Point mutations in a nanobody against a TrkA domain protein

The target is a TrkA domain protein from Actinomycetes: MDITRTTVPGTGTVHHCVTRGGQRFGVLVDDADRRRLLVYDPADLDVPLQCITMEHDEADQVAEILHSRPIPDRLAALERRFAEIVGEAP

The starting nanobody, numbered sequentially along its chain, is: QVQLVETGGGLVQPGGSLRLSCTASGFTFERYNMNWVRQAPGKGLEWLSSIYVVIDLITYADSVKGRFTISRDNAKNTLYLQMNSLQPDDTAVYFCARSTSLIFGGEYKYWGQGTQVTVSS

Co-folded model of the target and the binder:
């Protein structure tokens, strides 16, 4: 996924995301530590269609849903990779 | 075809005021984020102010905050910049620009010919 970051003066940072399938969306991290999801018109990417505003804790819940692996599984994978680097098999 | 035409520039004394207008055509004006930028002689573009649709936000550069006011009239397809307390450093060509979703304060795909503002005694 291609991600470009842009500062929005007086507001925060927008992460412009392009999926491998060519779909585009934005994630605005604003100064109030909220997350705003920006959806654009597929026919004209310059036209914003919707903004979904999430409080910090709501964004954390979405992030947990989006994770491909729970934190324990990701830690286990890292521990296996570390063992491989130092010559120990798990 | 997308057109943006800036008007209202001119010569003004320090401390004076001007109102710039930008008339838009060739697109559904109310659906797009709009911006004012300027270019002083021999310098690069400076972002001044934006109106963001959908998130309903107006932003200003620190250099103009409190002196400049951006507004729009969707019925007239017109963007405005009210400029008060003008200083010689505000001398520049002023452009209105239509945002892209990927660029804030950077490259603009559509902008006009500009209007000259000169602040001098």
């Amino acid at each position: 996924m291609d991600i470009t970051r842009t500062t929005v003066p007086g507001t925060g940072t927008v992460h412009h995301c392009v999926t491998r399938g060519g779909q585009r969306f934005g994630v605005l991290v604003d100064d109030a530590d909220r997350r705003r999801l920006l959806v654009y018109d597929p026919a004209d990417l310059d036209v914003p269609l919707q903004c979904i505003t999430m409080e910090h804790d709501e964004a954390d819940q979405v992030a947990e849903i989006l994770h491909s692996r729970p934190i324990p599984d990701r830690l286990a994978a890292l521990e296996r990779r570390f063992a491989e680097i130092v010559g120990e098999a798990p | 075809q997308v057109q943006l035409v800036e008007t209202g520039g001119g010569l003004v004394q320090p401390g004076g005021s001007l109102r710039l207008s930008c008339t838009a055509s060739g697109f559904t004006f109310e659906r797009y984020n709009m911006n004012w930028v300027r270019q002083a002689p021999g310098k690069g573009l400076e972002w001044l102010s934006s109106i963001y649709v959908v998130i309903d936000l107006i932003t200003y550069a620190d250099s103009v905050k409190g002196r400049f006011t951006i507004s729009r009239d969707n019925a007239k397809n017109t963007l405005y910049l009210q400029m008060n307390s003008l200083q010689p450093d505000d001398t520049a060509v002023y452009f209105c620009a239509r945002s892209t979703s990927l660029i804030f304060g950077g490259e603009y795909k559509y902008w006009g010919q500009g209007t000259q503002v000169t602040v001098s005694s």

The structures and binding outcomes here are all computer predictions, not measurements.

In the first trial, R31L in the binder's CDR1 is predicted to reduce binding. The arginine forms a salt bridge with target D41 and lies against target V47. With leucine the binder cannot be placed reliably, so there are no new contacts to read, but losing the charge pair is a plausible cause. The starting design remains the template.

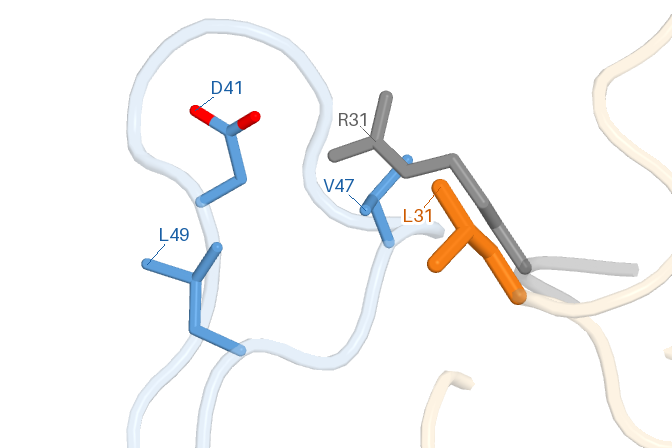
R31L near target D41, V47 and L49, with the old side chain gray, the new one orange and target residues blue. In every panel, a dashed line is a polar contact in that particular model; a bond that most other predictions lack is treated as absent in the text.

F104M, in CDR3, has essentially no effect on predicted binding. The phenylalanine rests against target T6, V8, V14 and H16, whereas methionine only grazes T6, V8 and H16. Since that packing can be given up so cheaply, the ring probably contributes less than it appears to. The template keeps F104.

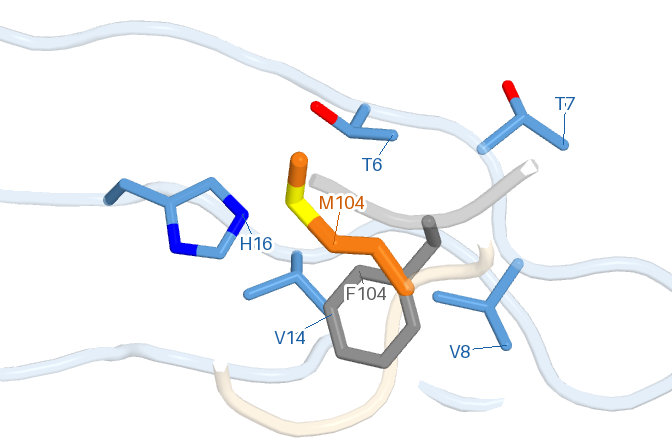
F104M beside target T6, T7, V8, V14 and H16.

Modeling suggests that R98V, at the base of CDR3, loosens binding to the target. The arginine pairs with the carboxylate of target D46, and valine has neither the charge nor the reach to do so. The mutant has no convincing bound orientation and is set aside.

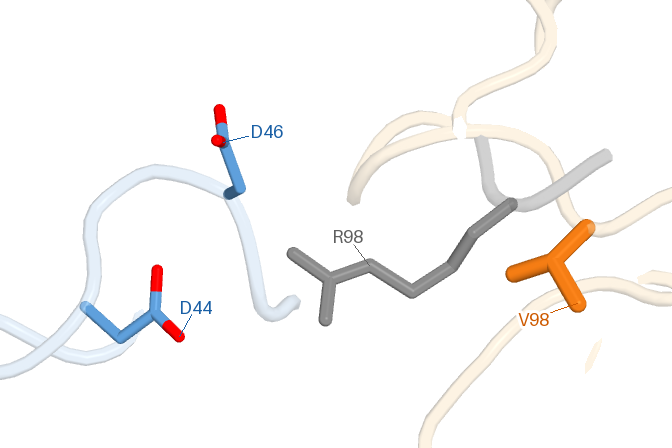
R98V with target D44 and D46.

Relative to the template, R98Y is expected to make the nanobody a poorer binder. Tyrosine is larger than valine and can donate a hydrogen bond, yet the docking is again uncertain. Both substitutions remove the salt bridge to target D46, which suggests that the positive charge is what counts. R98 stays.

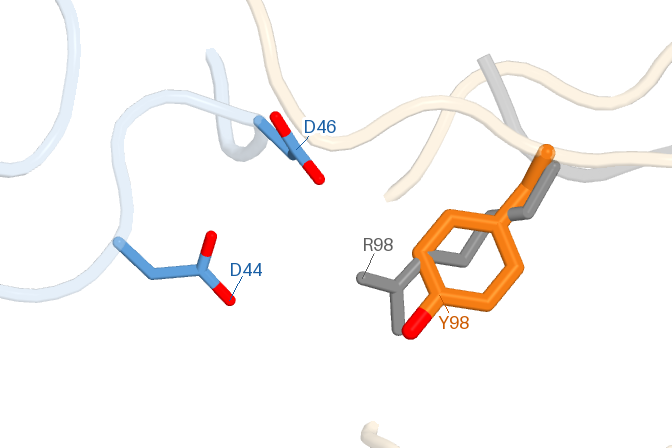
R98Y laid onto the earlier design's pose, near target D44 and D46.

With S101Y, in CDR3, the binder is predicted to hold more tightly than the template. The serine touches target Y40, makes a backbone hydrogen bond to target H16 and bonds to the backbone of target L45. Tyrosine packs against all three and makes a backbone hydrogen bond to target D46. Its ring probably fills this aromatic and aliphatic patch more fully, and the mutant becomes the template.

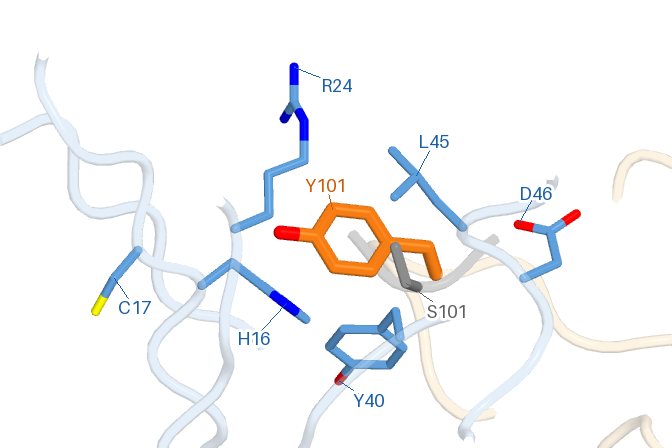
S101Y among target H16, Y40, L45 and D46.

In this binder, the CDR2 mutation Y52V sharply reduces predicted binding. The tyrosine leans on target V8, and with valine no dependable complex emerges. A short, branched side chain may be unable to reach that hydrophobic surface, so Y52 is retained.

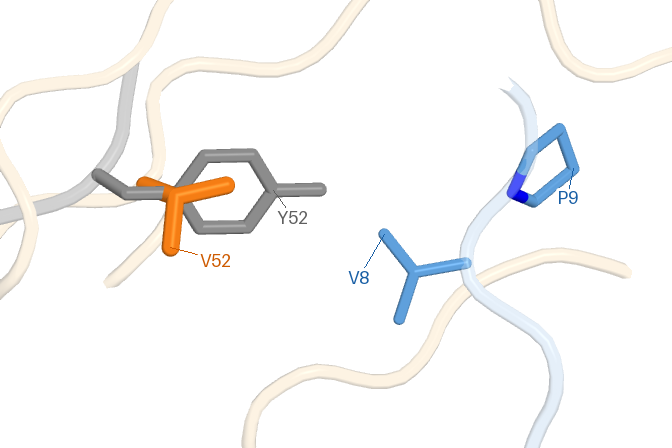
Y52V next to target V8 and P9.

I55S, also in CDR2, greatly weakens computed binding. The isoleucine sits against C51 on a target strand, while the serine mutant has no trustworthy placement. A small hydroxyl side chain is presumably a poor substitute for that nonpolar contact, and the template is unchanged.

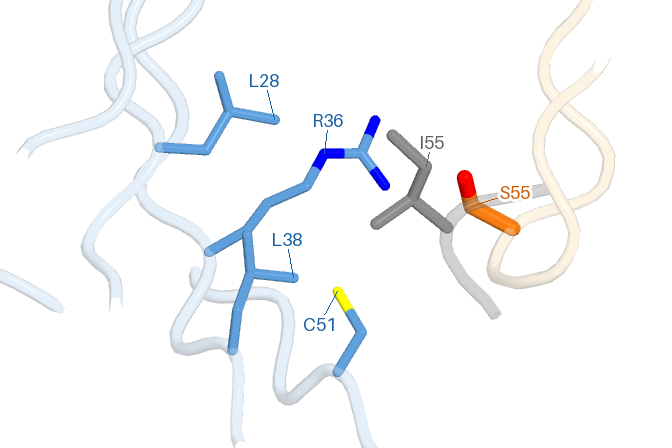
I55S laid onto the earlier design's pose, with target L28, R36, L38 and C51.

The modeled complex suggests that S99T, in CDR3, loosens binding. Serine and threonine both merely brush target D46, so the local contacts do not explain the result. Elsewhere, binder V54 loses its contact with target L49, perhaps because the added methyl shifts the loops. S99 is kept.

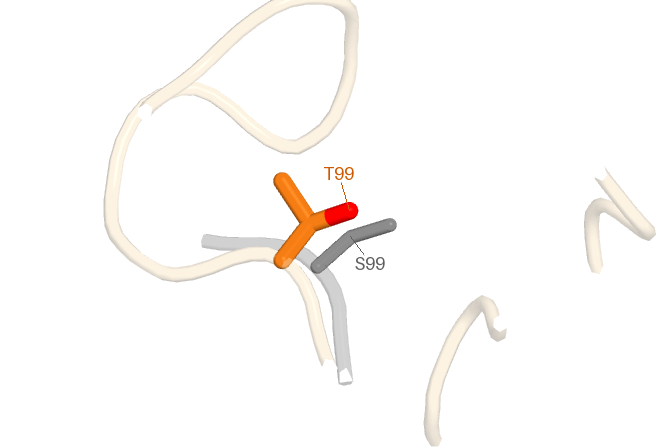
S99T, with no target residue close enough to be drawn.

Compared with the template, I55H is predicted to give a far poorer binder. Histidine offers more bulk than serine in place of the isoleucine against target C51, but this complex is also poorly defined. Size alone seems insufficient, and the site may need an aliphatic surface. The mutation is dropped.

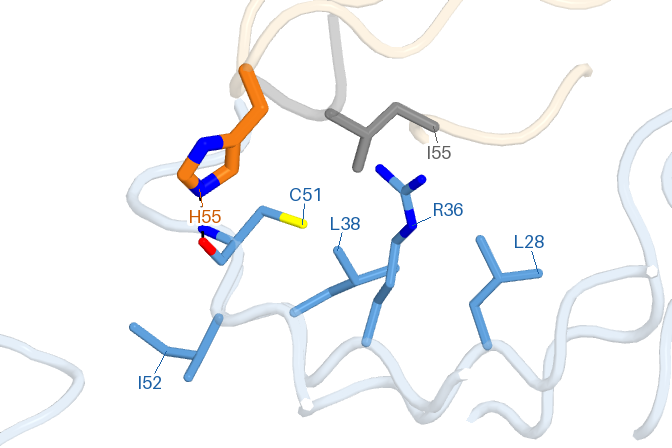
I55H near target L28, R36, L38, C51 and I52.

I55L leaves predicted binding about level with the template. Leucine preserves the contact with target C51 and also reaches target L28 and L38, though the extra contacts bring no clear gain. Taken with serine and histidine, this points to a need for aliphatic bulk, with some freedom in branching. The template retains I55.

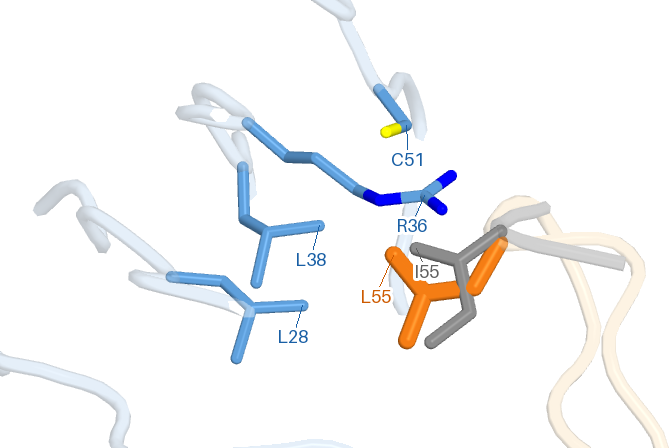
I55L with target L28, R36, L38 and C51.

Back in CDR1, Y32L strongly reduces modeled binding. The tyrosine hydrogen-bonds to target D44 and packs along D44, D46 and V47 of that acidic loop. Leucine supplies neither a hydroxyl nor a flat ring, and the binder's position becomes uncertain. Either loss could be responsible, and Y32 stays.

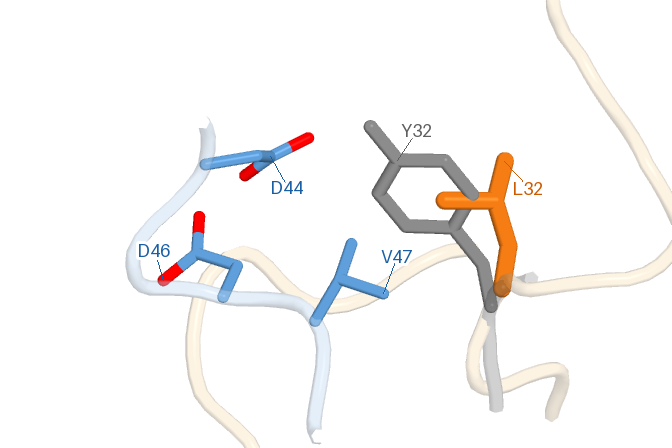
Y32L beside target D44, D46 and V47.

V54W, in CDR2, is predicted to weaken binding. The valine nestles against the target stretch from P48 through C51. Tryptophan may be too large for that fit, although without a reliable model of the mutant complex, crowding is only an inference. The template keeps V54.

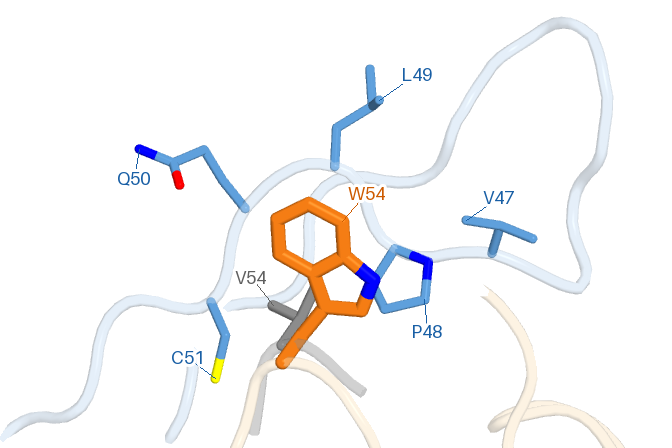
V54W along target V47, P48, L49, Q50 and C51.

The model indicates that F104N, in CDR3, tightens binding to the target. In the current template, which carries Y101, the phenylalanine only skims target T7. Asparagine packs against target T6 and hydrogen-bonds to the backbone of target T7, so a compact amide appears to suit this strand better than a hydrophobic group.

The wider interface also adjusts. Binder Y52 gains contact with target P9, binder I55 meets target R36, and binder Y101 makes a backbone hydrogen bond to target T6. Meanwhile, binder R31 loses its salt bridge to target D41, and binder Y32 lets go of target D44. The benefit may therefore extend beyond one new bond. N104 joins Y101 in the template.

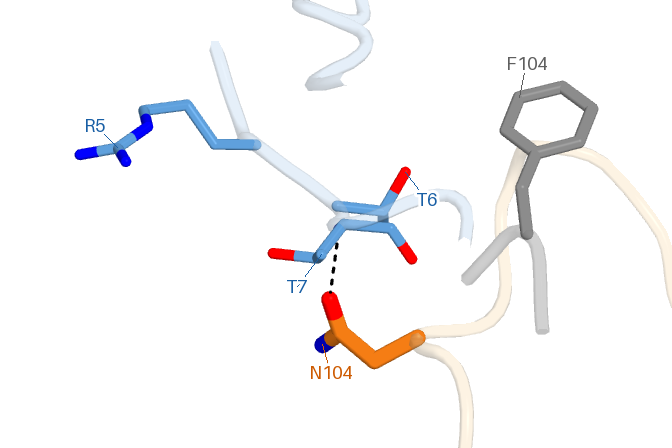
F104N with the old binder laid onto the new pose, near target R5, T6 and T7.

Against this template, T100S in CDR3 is expected to make the nanobody a better binder. Threonine simply rests on target D46, whereas serine keeps that contact and adds a hydrogen bond, perhaps because its hydroxyl turns more freely without the methyl. Binder Y32 also regains its hydrogen bond and packing with target D44, and binder V53 gains contact with target P48. S100 is carried forward.

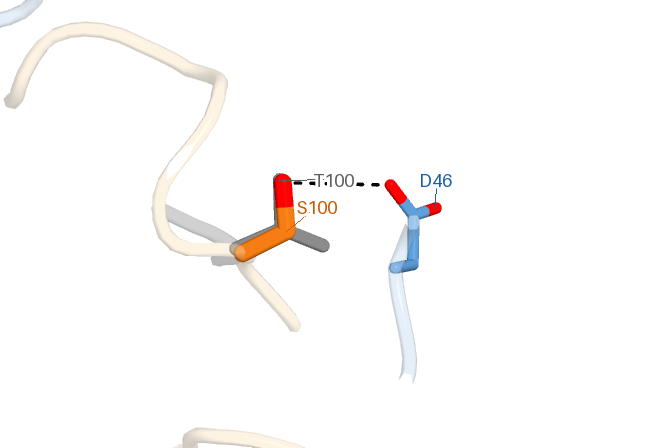
T100S next to target D46.

With Y101L, predicted binding is much looser than the template's. By now the tyrosine sits among target V8, V14, L38, Y40 and P48. Leucine keeps the backbone hydrogen bond to target T6 and adds one to target H16, but no longer reaches V14 or P48, and binder Y52 loses its packing against target P9. As with serine earlier, a smaller side chain seems to underfill the site. Y101 remains.

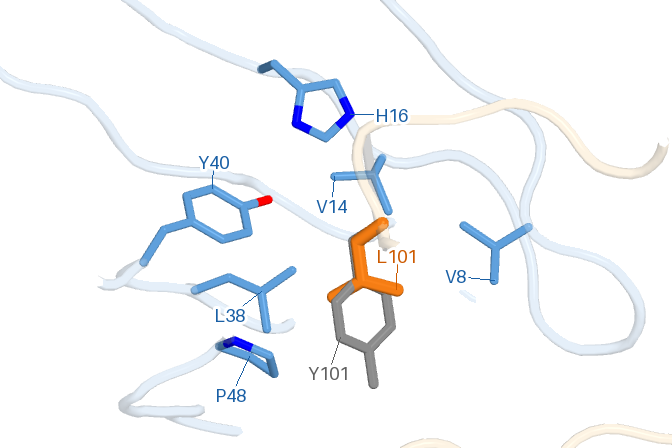
Y101L among target V8, V14, H16, L38, Y40 and P48.

In this binder, N104L greatly reduces predicted binding. Asparagine contacts target T6 and bonds to the backbone of target T7, while the similarly sized leucine cannot make that side-chain bond and scarcely reaches T6. Binder Y52 also loses its packing against target P9 and T11. This supports a role for the amide, which phenylalanine and methionine likewise lack, and N104 is retained.

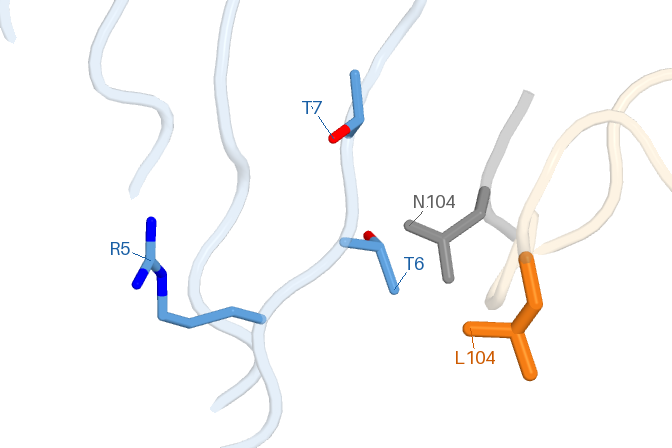
N104L beside target R5, T6 and T7.

The best design overall combines T100S, S101Y and F104N, all in CDR3. It is predicted to bind far better than the starting nanobody, with moderate confidence in the modeled interface.

Its sequence is: QVQLVETGGGLVQPGGSLRLSCTASGFTFERYNMNWVRQAPGKGLEWLSSIYVVIDLITYADSVKGRFTISRDNAKNTLYLQMNSLQPDDTAVYFCARSSYLINGGEYKYWGQGTQVTVSS

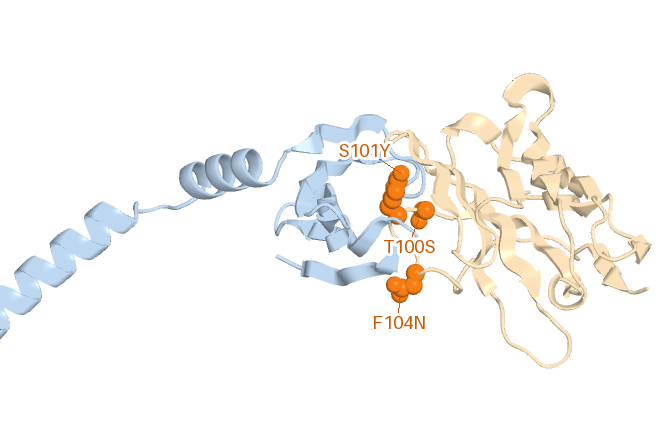
The final complex, with the target pale blue, the binder pale orange and the side chains changed by T100S, S101Y and F104N as orange spheres.

The predictions favor a binder that meets both the target's hydrophobic surface and its polar margins. At binder position 101 they favor a large aromatic ring, set among target V8, V14, L38, Y40 and P48, and at 104 a small amide that bonds to the backbone of target T7. The target's acidic loop is best served by a positive charge at binder 98 and a serine at 100, both facing D46, with a tyrosine at 32 facing D44. Arginine is also preferred to leucine at binder 31, although that was tested before its salt bridge was lost.

In CDR2, the predictions favor tyrosine at 52 against target V8, P9 and T11, a compact valine at 54, and isoleucine or leucine at 55 against target C51. The binder changes to avoid are trading the tyrosines at 32, 52 or 101 for aliphatic residues, removing the charge at 98, adding bulk at 54 or 99, putting a polar side chain at 55, and replacing the amide at 104 with a hydrophobic group.